Editing a minibinder against a Flavonifractor ChsH2 zinc ribbon protein

A phenylalanine on a target loop stood out at this site, with side chains from a helix, a strand and the loops of the starting minibinder gathered around it. The target was the ChsH2 rubredoxin-like zinc ribbon domain-containing protein from Flavonifractor, possibly just one domain of it. All structures and outcomes here were computed, and none was measured at the bench.

Target: MRKMESIVKRFYDELEAGRIMGRKCPKCGSVEFPPRIACTACGHFEMEWIEMSGRGQVTSFIEPSGMTGAQNEVFKPYVMGNVTTEEGAELCAIVRGITPEMADEARKSLPLPVQASIFPRDGFKIVVYDLVKE

Starting binder, 77 residues: GLSLMERLDRAMEVILKVADLPPEKVRVDAVEVFPGYSDDRGDYAQFYFEADGNYYFAEADLKNPSPPFIERRPRRR

Co-folded model of the target and the binder:
């Protein structure tokens, strides 16, 4: 419990400072993002902090439903996407820049490039992803 | 107001009380925070943890964590 608390605190403190951090297994090289207590690939417990590039790909997504109100509006247009980071980590995240009218075509073009952005909330920051536009 | 870590600690305390799980027997695997998605649901946290040989997923609102959602799950891969 205490170890995971310090991991979570550092992750969010680094976001406040403008850095997006993950953890890399020194034994097998696997990357955890968001951070986990231990390596999910090999079970090694002593993970190393690394800075994430922010580059990745959205590989699948679902359109949000039943979402209303001011909190939803700040992200629109967005989907909930599965993202694979450049470093090989996988996560579910907000992906901005995919509209309802483009969703069918976007699915045919997956995977699509995305870039991480740090987004402010009430007293902390989170990572969201933006569709990279040419 | 409460810091993010204070809000997370509070949410986890509520989760463990509702699940009747002693904190000393809990190993937290991951914590993720998400933005709220409606006017009546604020930012929330998801907790993945194990206790007594079982794996759990729990979700709680950061402002009003009671009642939480708590579910046994197969260990995530």
């Amino acid at each position: 419990m205490r170890k995971m608390e310090s991991i979570v605190k550092r992750f969010y403190d680094e976001l406040e400072a403008g850095r997006i951090m993950g953890r890399k297994c020194p034994k097998c090289g696997s990357v955890e993002f968001p951070p986990r207590i231990a390596c999910t690939a090999c079970g090694h417990f002593e993970m190393e902090w690394i800075e994430m590039s922010g580059r990745g790909q959205v590989t699948s997504f679902i359109e949000p439903s039943g979402m209303t109100g001011a909190q939803n509006e700040v992200f629109k247009p967005y989907v909930m996407g599965n993202v694979t980071t450049e470093e090989g980590a996988e996560l579910c995240a907000i992906v901005r820049g995919i509209t309802p009218e483009m969703a069918d075509e976007a699915r045919k073009s997956l995977p699509l490039p995305v870039q991480a952005s740090i987004f402010p909330r009430d007293g902390f920051k989170i990572v969201v992803y933006d569709l990279v536009k040419e | 107001g409460l810091s993010l870590m204070e809000r997370l600690d509070r949410a986890m305390e509520v989760i463990l009380k509702v699940a009747d799980l002693p904190p000393e027997k809990v190993r937290v695997d991951a914590v993720e925070v998400f933005p709220g998605y409606s006017d009546d649901r604020g930012d929330y946290a998801q907790f993945y943890f194990e206790a007594d040989g079982n794996y759990y997923f729990a979700e709680a609102d950061l402002k009003n964590p009671s009642p939480p959602f708590i579910e046994r799950r197969p260990r995530r891969r």

That phenylalanine was target Phe124. The binder's first helix lay against it and against target Val8, Lys9 and Tyr12. Its first strand ran past target Pro34, Arg36 and Ile37, and the following loop reached target Met67 to Gln71. Each step edited the best binder so far, called the reference.

Step 1. The edit p.Pro23Ser came out level with the reference in the prediction and was not kept. In a binder loop, Pro23 had only grazed target Met1, and serine found no lasting partner. There was apparently little to lose at this edge of the interface.

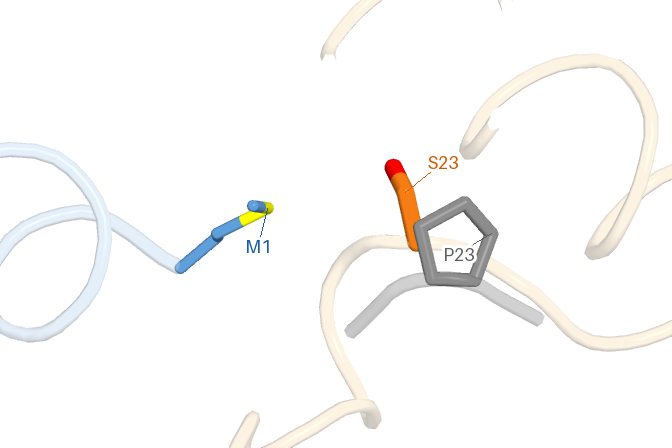
The edit p.Pro23Ser near target Met1, with the old side chain in gray, the new one in orange and target residues in blue. Dashes in these pictures mark polar contacts in a single prediction; only those that persist from model to model count as bonds in the text.

Step 2. Together, p.Leu8Ile and p.Tyr37Asp were predicted to bind about as well as the reference, which stayed. Either side chain at binder helix position 8 just brushed target Val8. In the loop, Tyr37 had rested on target Met67 and shared a backbone hydrogen bond with target Thr68, whereas aspartate only skimmed target Gln71. The contacts did not explain why those losses cost so little.

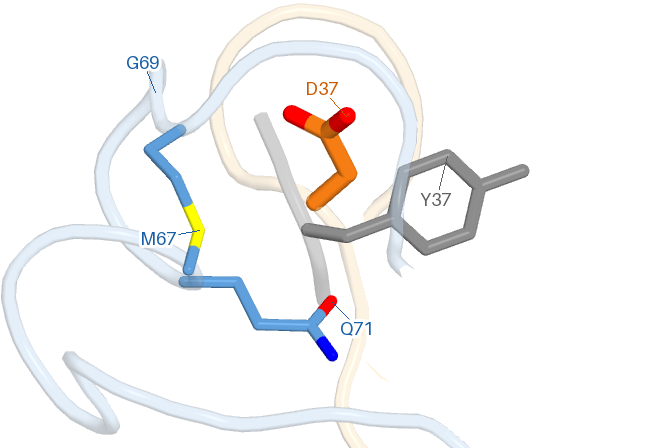
The edit p.Tyr37Asp with target Met67, Gly69 and Gln71.

Step 3. With p.Val33Leu, the design came out ahead in the prediction and became the reference. Like valine, leucine on the first strand sat against target Tyr12 and Phe124 and hydrogen-bonded to Tyr12 through its backbone. Binder Asp43 also gained packing against target Arg121. The longer aliphatic chain may have filled this aromatic patch more snugly, although its partners were unchanged.

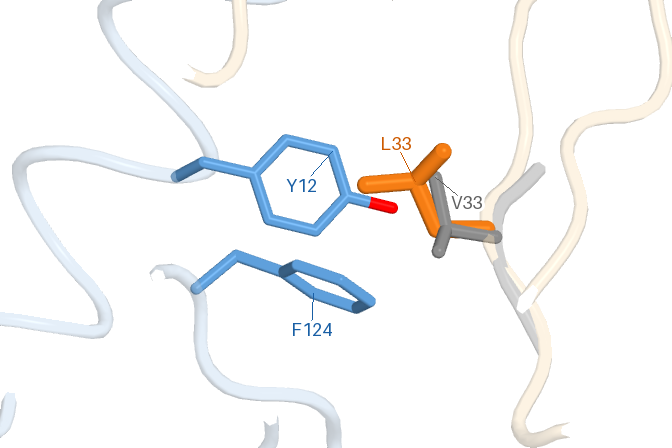
The edit p.Val33Leu with target Tyr12 and Phe124.

Step 4. The edit p.Leu33Tyr was predicted to bind worse and was dropped. Tyrosine kept target Phe124, reached target Ile126 and hydrogen-bonded to target Arg121, but gave up both the packing and the backbone bond with target Tyr12. The ring was probably too bulky to sit where leucine had, and its new partners did not seem to compensate.

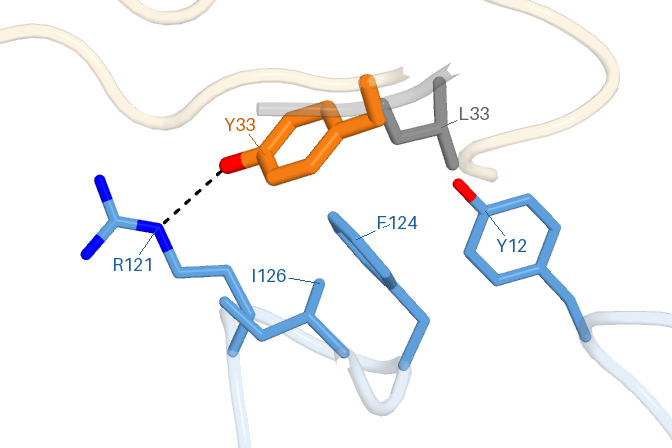
The edit p.Leu33Tyr with target Tyr12, Arg121, Phe124 and Ile126.

Step 5. The edit p.Gly36Pro came out ahead in the prediction and was carried forward. In the loop after the first strand, glycine had made only glancing contact with target Gln71, Asn72 and Arg121. Proline settled against Gln71 and made a backbone hydrogen bond to Asn72. Farther away, binder Arg7 gained target Phe124, and binder Asp9 escaped the like charge of target Glu5. Replacing flexible glycine plausibly steadied the loop.

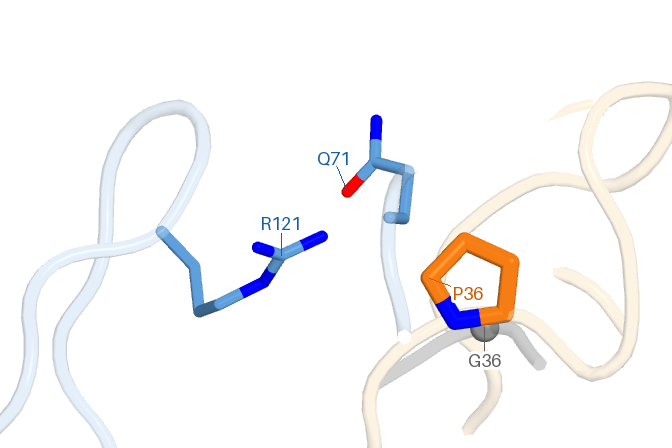
The edit p.Gly36Pro with target Gln71 and Arg121.

Step 6. Predicted binding was essentially unchanged by p.Asp39Leu, so aspartate stayed. This loop residue had lain against target Gly69 and Ala70 and hydrogen-bonded to the backbone of target Ala70 and Gln71. Leucine, whose side chain cannot make such bonds, kept only Gly69. New contacts from binder Pro35 to target Gln71 and Ile126 may have offset the loss.

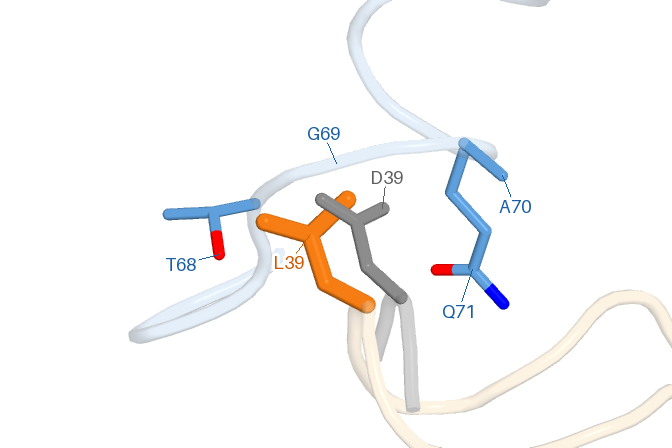
The edit p.Asp39Leu with target Thr68, Gly69, Ala70 and Gln71.

Step 7. The edit p.Leu33Glu fell far behind in the prediction and was discarded. Glutamate still met target Phe124 but, like tyrosine, lost the packing and backbone bond with target Tyr12. Burying a carboxylate among aromatic rings strips away its water with little in return, which probably made this the poorer fit.

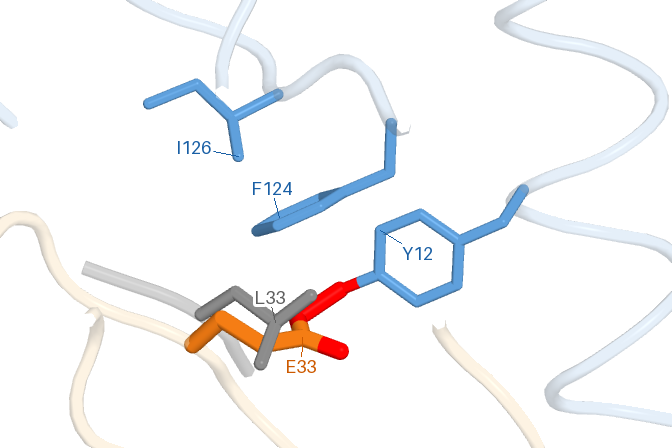
The edit p.Leu33Glu with target Tyr12, Phe124 and Ile126.

Step 8. For p.Pro36Ala the prediction was about even, and proline remained. Alanine only brushed target Gln71 and Arg121 and lacked the bond to target Asn72, while binder Leu62 regained target Phe124. Proline's particular contacts therefore looked dispensable, and even a methyl group may have restrained the loop enough.

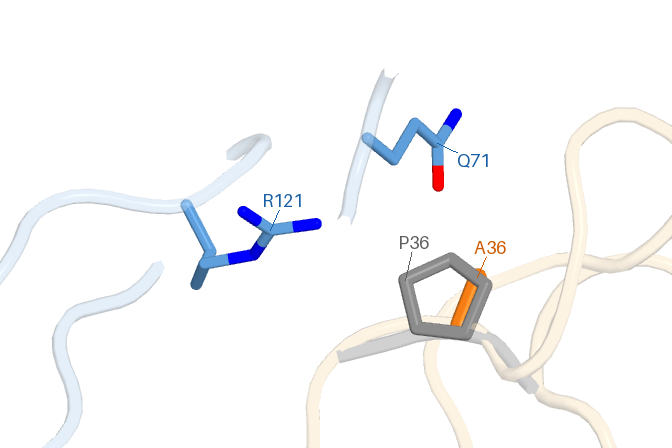
The edit p.Pro36Ala with target Gln71 and Arg121.

Step 9. The edit p.Asp39Glu left predicted binding much as it was and was not adopted. The longer acid lost aspartate's hydrogen bonds to the target backbone and hovered at the edge of target Thr68, Gly69 and Ala70. Together with the leucine result, this suggested that the loop position was forgiving.

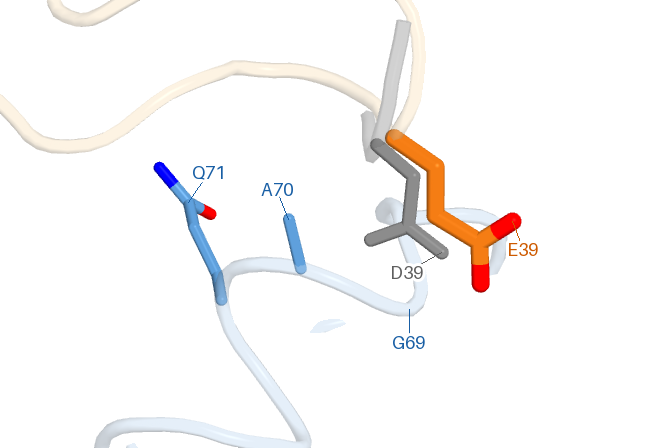
The edit p.Asp39Glu with target Gly69, Ala70 and Gln71.

Step 10. The pair p.Arg7Ser and p.Pro36Thr was predicted to bind worse and was set aside. From the binder helix, Arg7 had lain against target Phe124 and hydrogen-bonded to the backbone of target Asp122, and the short serine reached neither. Threonine kept target Gln71 but not the bond to target Asn72. Since alanine had been tolerated at 36, losing arginine was the likelier cause, but neither edit was tried alone.

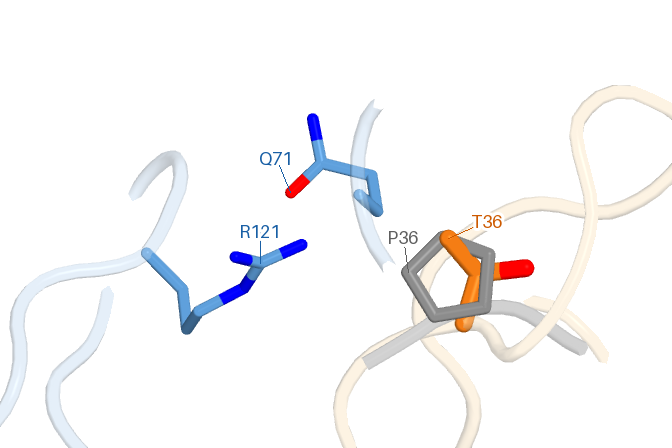
The edit p.Pro36Thr with target Gln71 and Arg121.

Step 11. With p.Arg27Glu, predicted binding was far worse, and the reference held. Arg27, on the first strand, had rested against target Ile37 and Phe45, a surface suited to its long carbon chain and flat guanidinium group. Glutamate made no stable contact. Like charges also drew close, with binder Asp9 near target Glu5 and binder Arg76 near target Arg36. Both lost packing and repulsion could have contributed.

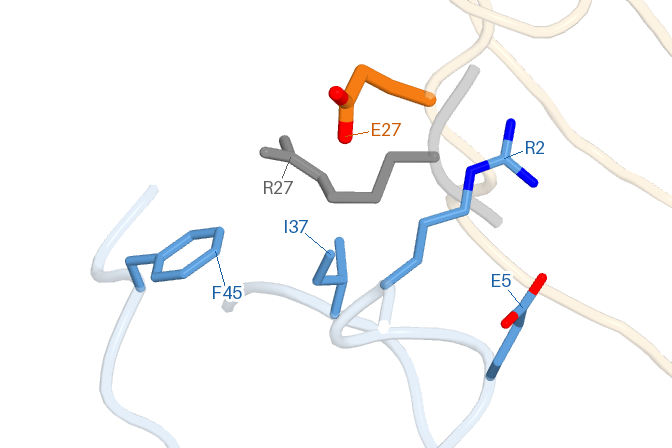
The edit p.Arg27Glu with target Arg2, Glu5, Ile37 and Phe45.

Step 12. The edit p.Val26Lys came out roughly level in the prediction and was not retained. At the start of the first strand, valine had touched target Arg2 and bonded to it through the backbone. Lysine traded that for a salt bridge with target Glu5, while binder Asp29 lost hydrogen bonds to the backbone of target Ile37 and Ala38. Gains and losses seemed to cancel.

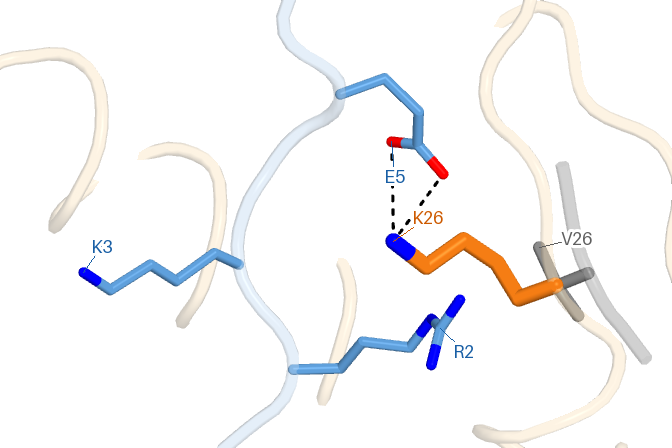
The edit p.Val26Lys with target Arg2, Lys3 and Glu5.

Step 13. Combining p.Pro23Lys with p.Glu32Phe put the design behind in the prediction, and both were dropped. Loop residue Pro23 had by now settled against target Arg2, a contact that the similarly charged lysine lost. On the strand, phenylalanine met target Pro34 just as glutamate had, so its ring added no partner. Binder Asp9 again approached target Glu5. The cost could not be assigned to either edit.

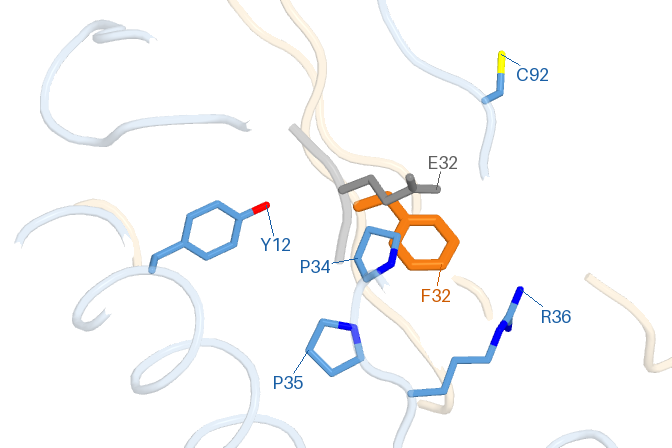
The edit p.Glu32Phe with target Tyr12, Pro34, Pro35, Arg36 and Cys92.

Step 14. The edit p.Phe47Val was predicted to bind far worse and was rejected. From the second strand, Phe47 had reached target Met4, which valine failed to do. Binder Met5 also lost target Met4 and Val8. The spread of the changes suggested that the large ring helped support the binder's helix as well as touching the target.

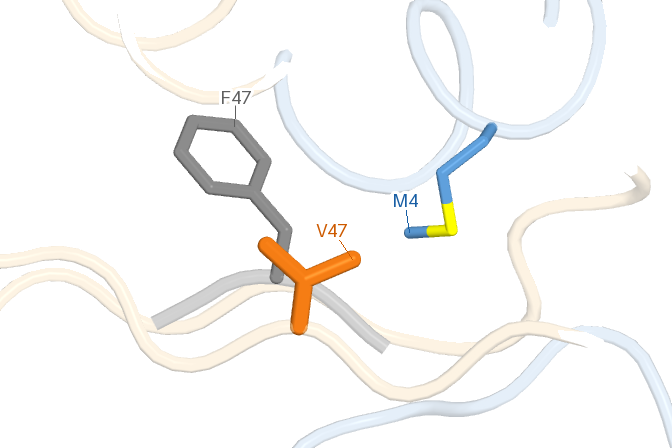
The edit p.Phe47Val with target Met4.

Step 15. Made together, p.Met5Asn and p.Pro35Glu came out far behind in the prediction and were not kept. Met5 in the binder helix had nestled against target Met4, Val8 and Lys9, and Pro35 in the binder loop against target Phe75 and Ile94. The edited binder could not be placed reliably, so its new contacts were unknown. Putting polar groups into both largely hydrophobic patches was the probable cause, though their shares could not be separated.

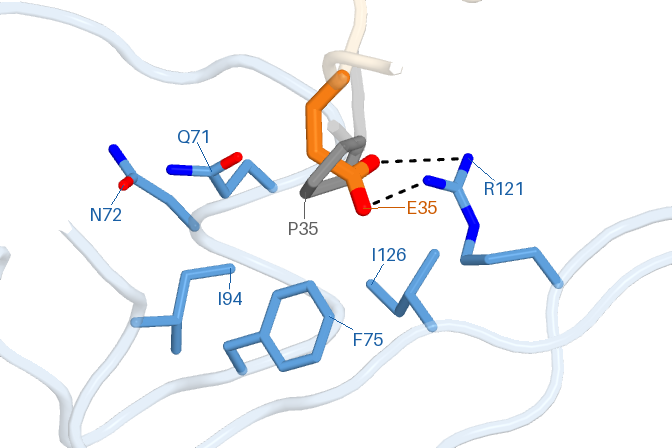
The edit p.Pro35Glu with target Gln71, Asn72, Phe75, Ile94, Arg121 and Ile126.

Step 16. The edit p.Pro36His made no clear difference to predicted binding, so proline stayed. Histidine lay against target Gln71 and hydrogen-bonded to it, in place of proline's backbone bond to target Asn72. This loop position evidently had room for quite different side chains, consistent with the earlier gain having come from removing glycine.

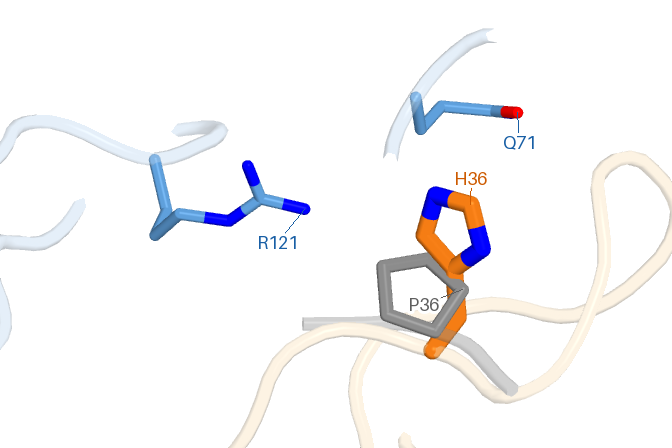
The edit p.Pro36His with target Gln71 and Arg121.

Step 17. The pair p.Glu32Gln and p.Leu33Val was predicted to bind better and became the reference. On the first strand, glutamine kept target Pro34 and added a hydrogen bond to the backbone of target Cys92. Its amide can donate such a bond, which a charged glutamate cannot. The restored valine held target Tyr12 and Phe124, kept the backbone bond and also reached target Ile126. Leucine had beaten valine earlier, making glutamine a tempting explanation, but the surroundings had changed and no variant isolated it.

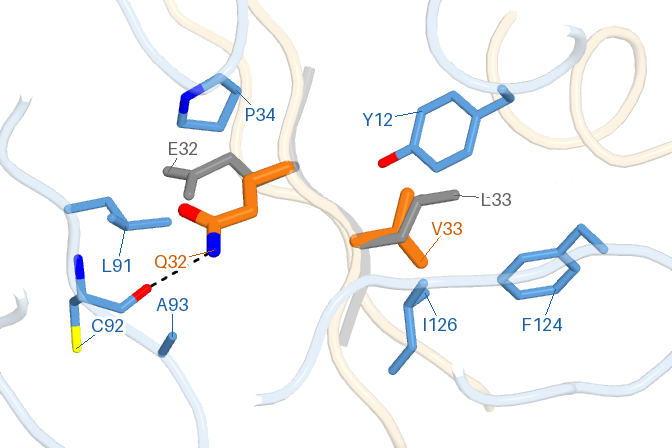
The edits p.Leu33Val and p.Glu32Gln with target Tyr12, Pro34, Cys92, Phe124 and Ile126.

Step 18. With p.Leu16Ala and p.Phe34Met, the design came out far behind in the prediction, and the reference stood. Leu16 in the binder helix had only skimmed target Arg2, and alanine made no lasting contact. At the end of the first strand, Phe34 had leaned on target Met80, whereas methionine met target Ile94. Binder Val28, Asp29 and Tyr37 also lost hydrogen bonds to the target. Either a smaller helix residue or the missing ring might have loosened the fit.

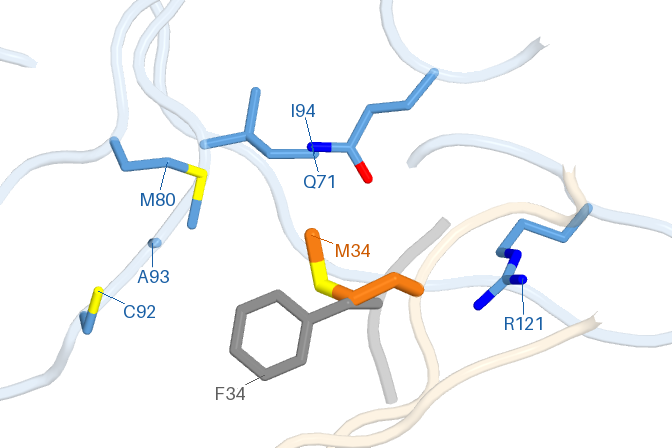
The edit p.Phe34Met with target Gln71, Met80, Cys92, Ala93, Ile94 and Arg121.

The best design overall came from step 17. It differed from the start only by p.Glu32Gln and p.Gly36Pro, yet was predicted to bind far better, with a confidently modelled interface.

Final binder: GLSLMERLDRAMEVILKVADLPPEKVRVDAVQVFPPYSDDRGDYAQFYFEADGNYYFAEADLKNPSPPFIERRPRRR

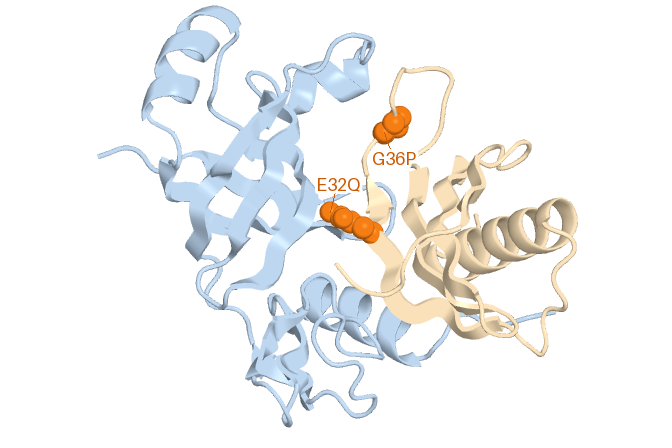
The final complex, with the target in pale blue, the binder in pale orange and the side chains that differ from the start as orange spheres.

For this target, the predictions favored valine or leucine at binder position 33, seated against target Tyr12 and Phe124 with the backbone bond to Tyr12 intact. They also favored Arg27 against target Ile37 and Phe45, the large ring of Phe47, and proline over glycine at 36, where alanine and histidine did about as well. Position 39 tolerated an acid or leucine.

Evidence from paired edits was less certain. It favored a hydrogen bond donor at binder position 32 facing the backbone of target Cys92, the long Arg7 beside target Phe124, and keeping the hydrophobic Met5, Leu16, Phe34 and Pro35. Binder Asp29 formed a salt bridge with target Arg36 in both the starting and final models, but was never edited. The predictions argued against tyrosine or glutamate at binder position 33, an acid at 27, a small side chain at 47, and polar replacements at 5 and 35 together.